# Nanobody design against a Caudoviricetes glutaredoxin domain

The target was a glutaredoxin domain-containing protein from unclassified Caudoviricetes.

Target sequence: MIEVYTSPSCPKCAAIKMYLDAQKVNYLEKSVTVEKFMGELVAQNILTVPVVKYGDKICTGFNKKFLDGVIQDVRCNKNN

Starting nanobody, numbered sequentially along the chain: EVQLVESGGGLVQAGGFLRLSCELRGSTFSDYIVAWFRQAPGKEREFVAGMGFFTKYAEFVKGRFTISRDNAKSTVYLQMSSLKPEDTAIYFCARTRPGVSTVDEEDMAYWGRGTQVTVSS

Computed backbone of the complex, before any changes:
């Protein structure tokens, strides 16, 4: 499951969600207005959003190459 | 050209307070993570506090220090209170490379020269 850490009024966060929506893949949005989700990032020394997590893979910021790789993996697993 | 200039250090008695300043020259502050580190004589440099979208404090801070910033002045502060002799160190301001989202020491690309804090018993 793709997880996206976001905040309100975050252009890069919006860009990630728009890209994933256009690709028609499911993801779980984790807003850092919820203290649990903020705490998860801070515990890993990550002090910014957006963050995309997929299993043990993690990427900060908008990274199309990373997103495309995760999307491809999700689609391959759907066919299994 | 990015330059970080610390100030506000000095000699203070135990239980006292100081406010350190770090002026970031040559770039805006809002797009980068900034942090304070400290190094006592004969010890490794250690993380004190960091600020990006979130803040993080080292465990030894225990609520005694507060990191803050003033974007209009391109300045970050470290407000220190309840100071102990163990807080004696050179305090360094640091900033990450562009696009880095973590506050690890290895992620810091720019460092100030440091400001001495001495806490007498």
């Amino acid at each position: 499951m793709i997880e996206v850490y976001t905040s309100p009024s975050c252009p890069k966060c919006a860009a990630i969600k728009m890209y994933l929506d256009a690709q028609k893949v499911n993801y779980l949005e984790k807003s850092v207005t919820v203290e649990k989700f903020m705490g998860e990032l801070v515990a890993q020394n990550i002090l910014t959003v957006p963050v995309v997590k997929y299993g043990d893979k993690i990427c900060t910021g908008f990274n199309k190459k990373f997103l495309d790789g995760v999307i491809q993996d999700v689609r391959c697993n759907k066919n299994n | 050209e990015v330059q970080l200039v610390e100030s506000g250090g000095g000699l203070v008695q135990a239980g006292g307070f100081l406010r350190l300043s770090c002026e970031l020259r040559g770039s805006t502050f809002s797009d980068y993570i900034v942090a304070w580190f400290r190094q006592a004589p004969g010890k490794e440099r250690e993380f004190v506090a960091g600020m990006g979208f979130f803040t993080k404090y080292a465990e030894f801070v225990k609520g005694r220090f507060t990191i803050s910033r003033d974007n209009a002045k391109s300045t970050v502060y470290l407000q220190m209170s309840s100071l102990k002799p163990e807080d004696t160190a050179i305090y360094f301001c640091a900033r990450t490379r562009p696009g880095v989202s973590t506050v690890d020491e290895e992620d810091m690309a720019y460092w100030g020269r440091g400001t001495q804090v001495t806490v007498s018993s």

All structures and binding outcomes here are computed predictions, and none was measured in an experiment.

## CDR2 and the edge of CDR3

The first variant carried K56P in the nanobody's CDR2. The lysine lay against the target's V42 and N45, hydrogen bonding to the backbone of V42 and to N45. Predicted affinity decreased sharply, and the starting design remained the running best. The variant had no reliable placement on the target. Proline cannot donate those bonds and also constrains the backbone, and either effect could have been responsible.

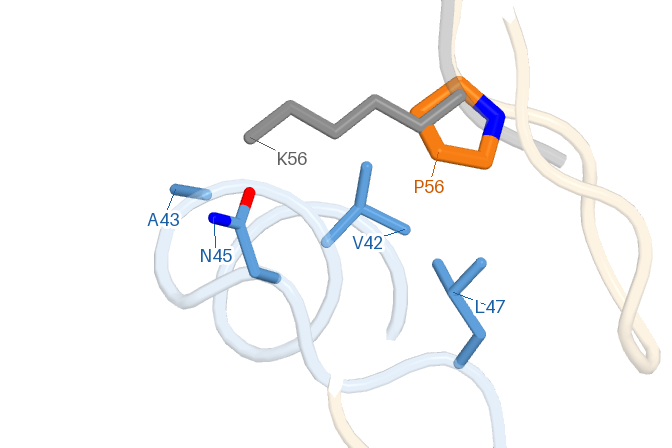
K56P laid onto the earlier design's pose near target V42, A43, N45 and L47, with the old side chain gray, the new one orange and target residues blue. Each close-up shows one of several predicted models, with close polar atoms joined by dashes; some don't hold up in repeat predictions, and the text doesn't count them.

G99Q added a side chain in CDR3, where the glycine made no consistent contact with the target. The score was essentially unchanged, and the mutation was not kept. The glutamine only grazed target K12 and T60, which suggested there was room here but little for it to hold.

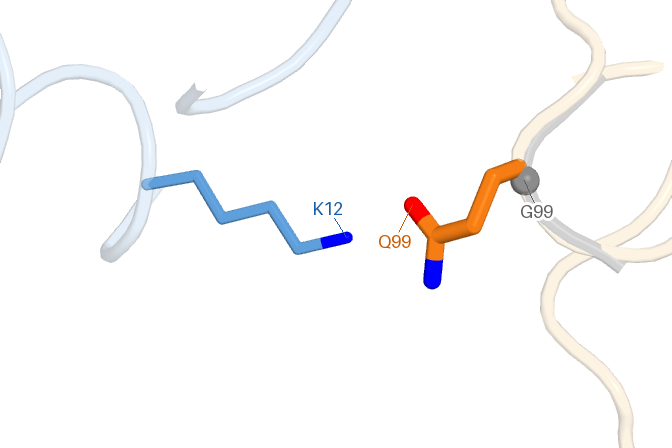
G99Q beside target K12.

K56M replaced the lysine that bonded to target V42 and N45 with an uncharged side chain of similar length. This was predicted to diminish binding greatly, and it was dropped. No convincing complex emerged. Methionine keeps a flexible, greasy stem without the amino group, so the polar tip of lysine probably mattered.

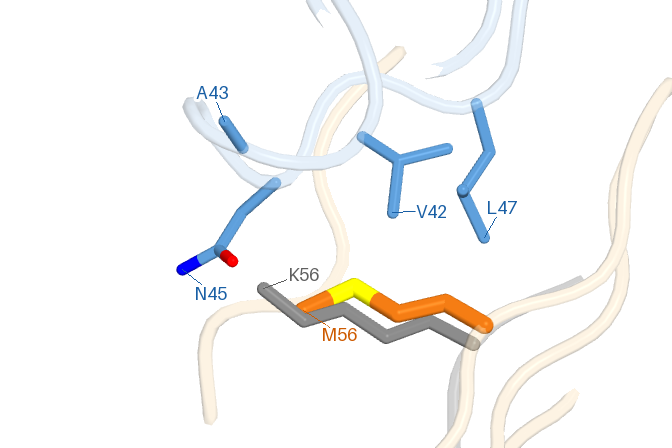
K56M with target V42, A43, N45 and L47.

K56R kept the positive charge at that same contact with target V42 and N45. The variant was far inferior by the score, with no dependable pose, so the lysine stayed. Charge alone was apparently insufficient. The longer arginine, with its flat guanidinium group, may not have fitted where the compact amino group did.

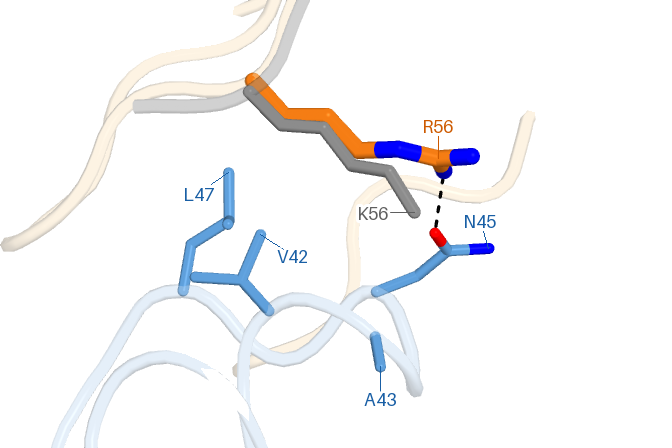
K56R with target V42, A43, N45 and L47.

F54Y added a hydroxyl to a CDR2 ring that nestled among target V32, M38, L41, V42, L47, T48 and V49, while its backbone bonded to that of L47. Predicted affinity decreased steeply, and the variant was set aside. Its position on the target became uncertain. The patch is largely hydrophobic, and burying a hydroxyl there without a partner would probably be costly.

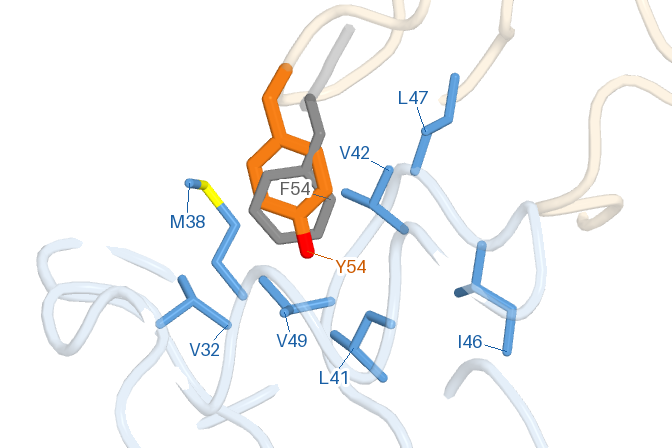
F54Y among target V32, M38, L41, V42, I46, L47 and V49.

## Along the target loop from N45 to V49

In CDR1, I33V removed a methyl group from a side chain that rested on target L47 and T48. The variant was inferior by the score, and isoleucine was retained. Valine only brushed those residues, so the extra reach of isoleucine seemed necessary for close packing against the loop.

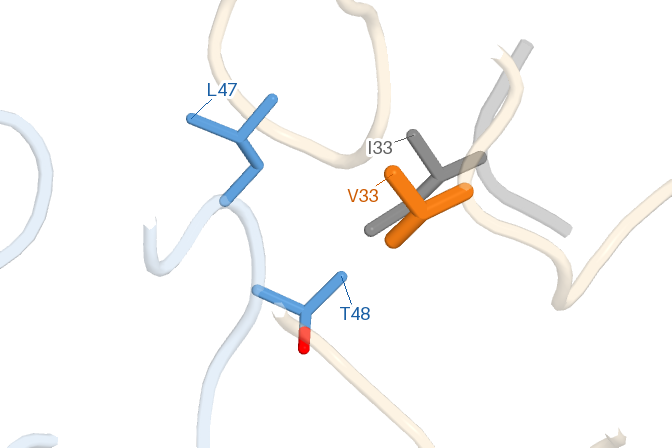
I33V facing target L47 and T48.

D104W put a large aromatic residue in CDR3, in place of an aspartate that touched and hydrogen bonded to target N45. It was predicted to boost binding and became the running best. The tryptophan lay against N45 without the hydrogen bond. An exposed bond competes with water and may be worth little, whereas a broad indole ring can cover an asparagine side chain, which may explain the gain.

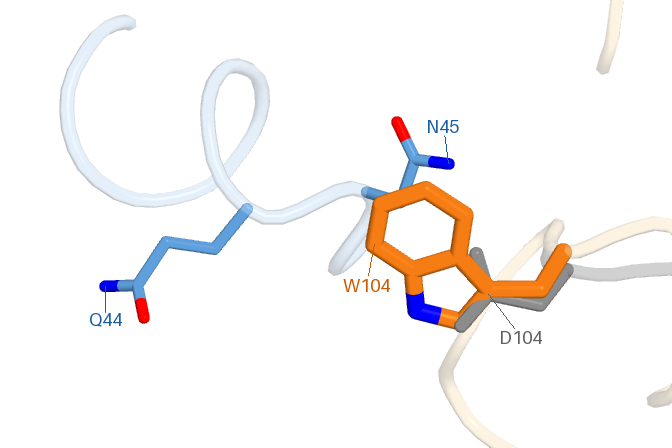
D104W beside target Q44 and N45.

With W104 in place, T102V exchanged a hydroxyl for a methyl on a CDR3 residue that sat against target N45 and I46. Predicted affinity decreased, and the mutation was discarded. Valine has nearly the same shape and touched the same residues, so the contacts did not explain the loss. The hydroxyl may have helped to shape or solvate the CDR3 loop.

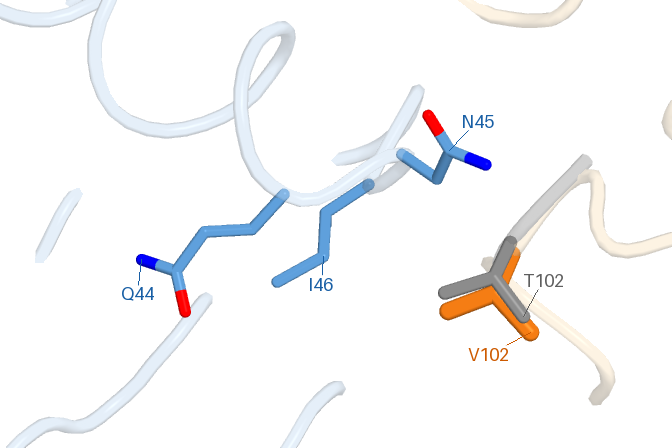
T102V with target Q44, N45 and I46.

F53D replaced a CDR2 phenylalanine that leaned on target S7 and made a backbone hydrogen bond with L47. This variant was superior by the score and took over as the running best. The aspartate kept the L47 bond, packed against T48 and hydrogen bonded to the backbone of V49. A short carboxylate is well suited to an exposed backbone NH, and this probably served better than a ring beside a serine. The nanobody's K56 also gained contact with target L47 and lost its bond to the V42 backbone, so that bond was apparently dispensable.

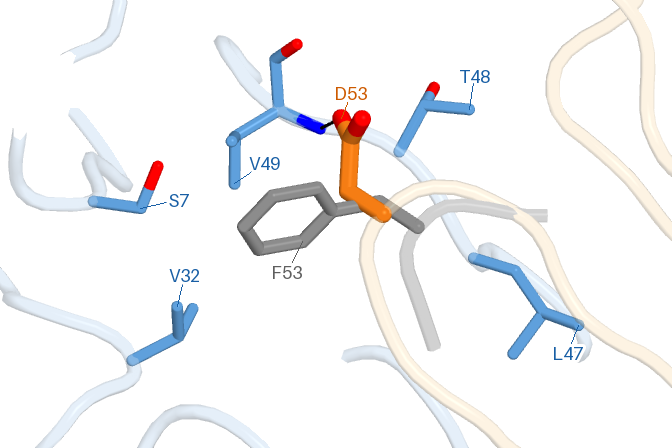
F53D with target S7, V32, L47, T48 and V49.

## The middle of CDR3

On the design carrying D53 and W104, V100I enlarged a CDR3 residue that had no persistent contact with the target. Predicted affinity hardly moved, and the running best was unchanged. Isoleucine made no lasting contact either, consistent with a position outside the binding surface.

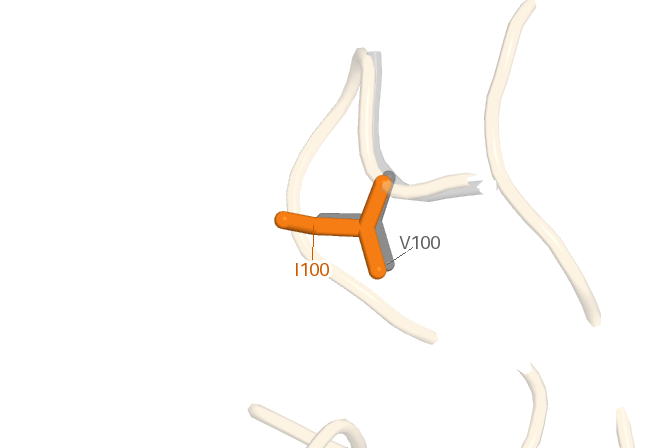
V100I, with no target residue close enough to be drawn.

T102S kept the hydroxyl but removed the methyl from the threonine lying on target N45 and I46. The change was predicted to diminish binding and was not adopted. Serine made only glancing contact with those residues, and the neighbouring nanobody S101 no longer packed against target T48. Together with the valine result, this suggested that the position needed both parts of threonine, the methyl for packing and the hydroxyl for a less obvious role.

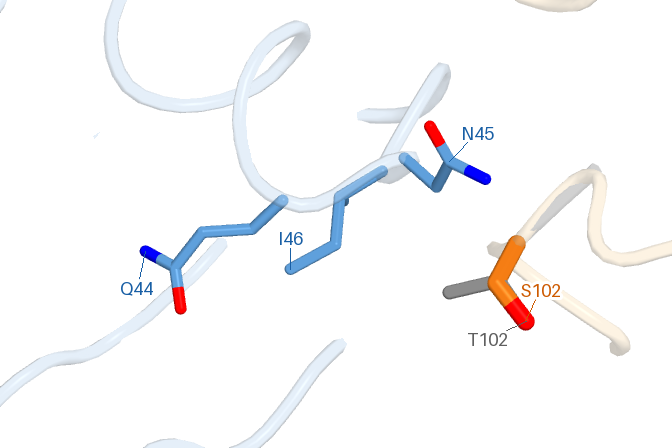
T102S with target Q44, N45 and I46.

S101D introduced a charge at a closely engaged CDR3 position. The serine touched and hydrogen bonded to target T48 and T60, and its backbone paired with that of L47. By the score the variant was inferior, so serine stayed. Aspartate preserved all of these contacts, leaving the loss unexplained by them. One possibility is that a carboxylate pays more than a hydroxyl to shed its water between the threonines.

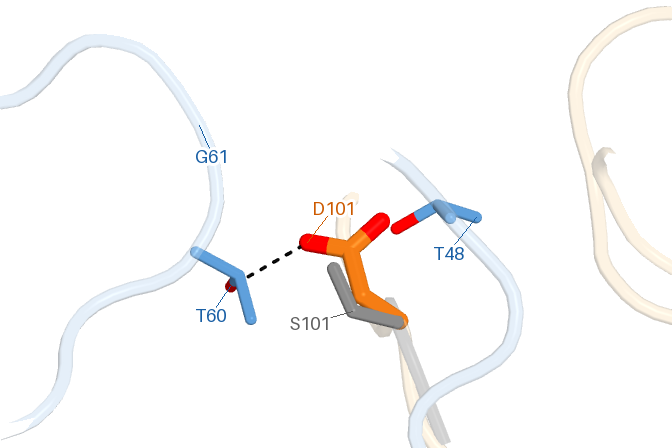
S101D with target T48, T60 and G61.

## The hydrophobic patch and its surroundings

The next variant combined F54L, P98E and V100I. In the running best, F54 touched target V32, M38, L41, V42, I46, L47 and T48, while P98 and V100 in CDR3 had no stable contacts. Predicted affinity increased, and all three mutations were carried forward.

Leucine held on to V32, M38, L41, V42 and L47, including the backbone bond, and gave up I46 and T48. E98 stayed clear of the target, and I100 just reached T48. Leucine may have fitted the patch more comfortably than the ring, and V100I alone had made little difference earlier. Still, neither F54L nor P98E was tested singly, so the gain belonged to the combination.

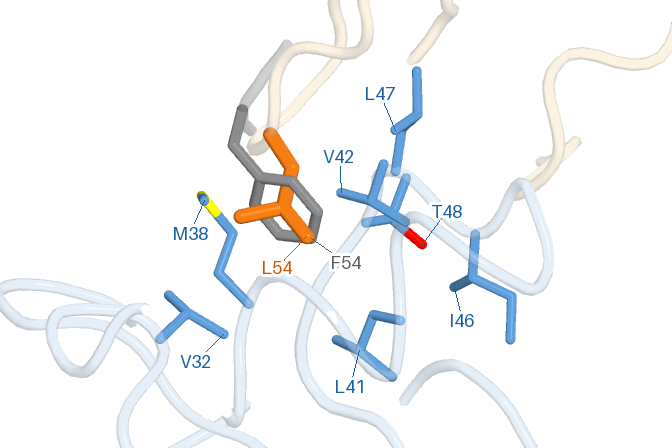
F54L among target V32, M38, L41, V42, I46, L47 and T48.

L54I, K56M and W104P were then made together. L54 filled the hydrophobic patch, K56 lay along target V42, N45 and L47 with a hydrogen bond to N45, and W104 covered N45. The set was predicted to diminish binding severely, and none of it was kept.

Isoleucine lost contact with V42, methionine retained V42 and L47 but left N45 entirely, and proline scarcely reached N45. The weakened hold on N45 from both CDR2 and CDR3 was a plausible cause, in keeping with the earlier K56M result, although the separate contributions could not be resolved.

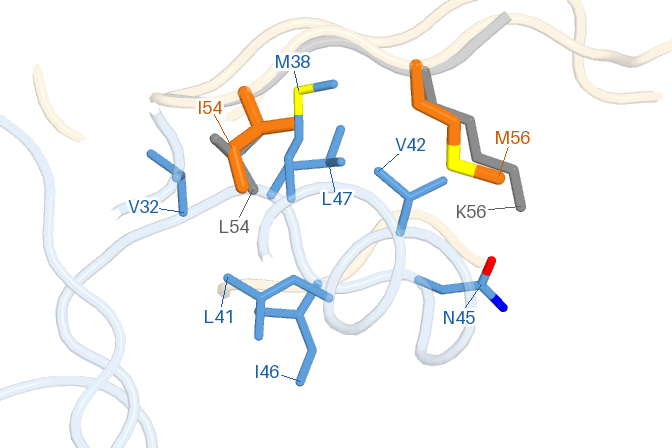
L54I and K56M with target V32, M38, L41, V42, N45, I46 and L47.

Another variant combined I33A, S101G and W104P. These replaced the isoleucine on target L47 and T48, the serine bonded to T48 and T60, and the tryptophan on N45. It came out inferior by the score, and the running best stood.

Alanine no longer reached the target, glycine kept only the backbone bond to L47, and proline made slight contact with N45. The nanobody's K56 also stopped packing against N45. New contacts appeared from nanobody D31 to target K12 and from the nanobody G99 backbone to target T60, but apparently did not compensate. Trimming several side chains probably left the target loop poorly covered, though no single mutation could be blamed.

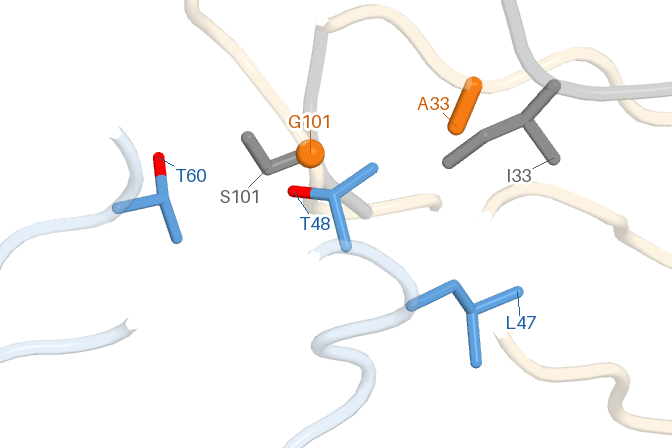
S101G and I33A with target L47, T48 and T60.

L54Q placed an amide where leucine sat among target V32, M38, L41, V42 and L47. Predicted affinity decreased drastically, and leucine was retained. The variant could not be docked with any confidence. Because glutamine is close to leucine in size, polarity was the likelier problem, as with the tyrosine hydroxyl earlier.

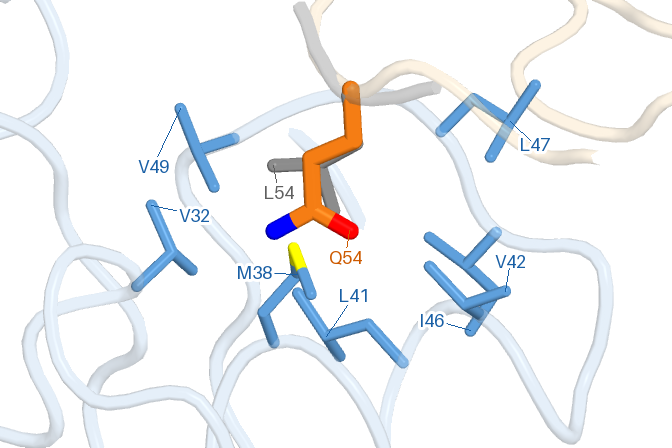
L54Q laid onto the earlier design's pose, among target V32, M38, L41, V42, I46, L47 and V49.

L54W put a much larger side chain into the same cluster of target V32, M38, L41, V42 and L47. It was predicted to diminish binding and was not taken up. Tryptophan kept the L47 backbone bond, spread onto I46, T48 and V49, and hydrogen bonded to the I46 backbone. However, it lost V42, and the nanobody's D53 stopped packing against target V49. The bulky ring probably sat off-centre and disturbed its neighbour, so wider contact did not mean a better fit.

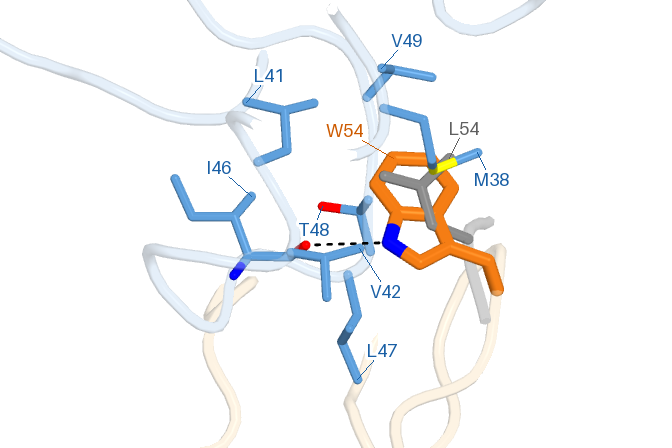
L54W with target M38, L41, V42, I46, L47, T48 and V49.

## The complete interface

The best design overall carried F53D, F54L, P98E, V100I and D104W. It was far superior to the starting nanobody by the score, and its interface was predicted with confidence. That model also showed a salt bridge between the unmutated nanobody D31 and target K12.

Final sequence: EVQLVESGGGLVQAGGFLRLSCELRGSTFSDYIVAWFRQAPGKEREFVAGMGDLTKYAEFVKGRFTISRDNAKSTVYLQMSSLKPEDTAIYFCARTREGISTVWEEDMAYWGRGTQVTVSS

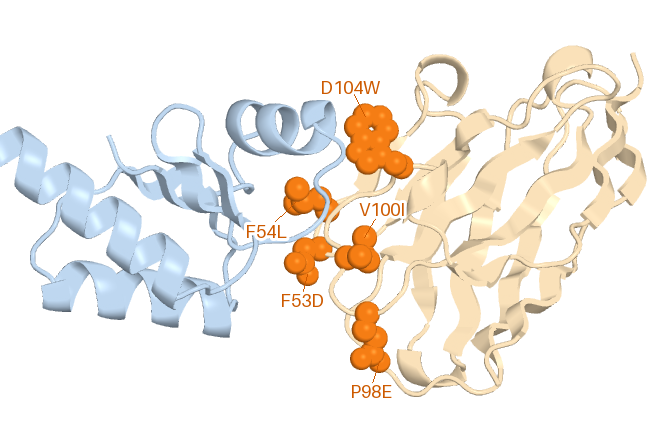
The whole final complex, with the target pale blue, the nanobody pale orange and the side chains that differ from the start as orange spheres.

## What this target wants from a binder

The predictions favored a binder that gripped the target's N45 to V49 loop through its backbone, with nanobody residues 53, 54 and 101 bonding to L47 and residue 103 to N45. Beside that loop, the patch formed by target V32, M38, L41, V42 and L47 was best served by a medium-sized nonpolar residue at position 54. Leucine was in the best design and phenylalanine was workable. Tyrosine and glutamine were strongly disfavored, and tryptophan less so.

Around target N45, the predictions favored lysine at nanobody position 56, threonine at 102 and tryptophan at 104. Farther along the loop, they favored isoleucine at 33 to reach L47 and T48, aspartate at 53 to meet the V49 backbone, and neutral serine at 101 between T48 and T60. Positions 99 and 100 were indifferent to the single mutations tried.

The changes to avoid were polar groups in the hydrophobic patch, a negative charge at position 101, and shorter side chains at 33 and 102. Even replacements that looked conservative, such as K56R and T102V, lowered predicted affinity.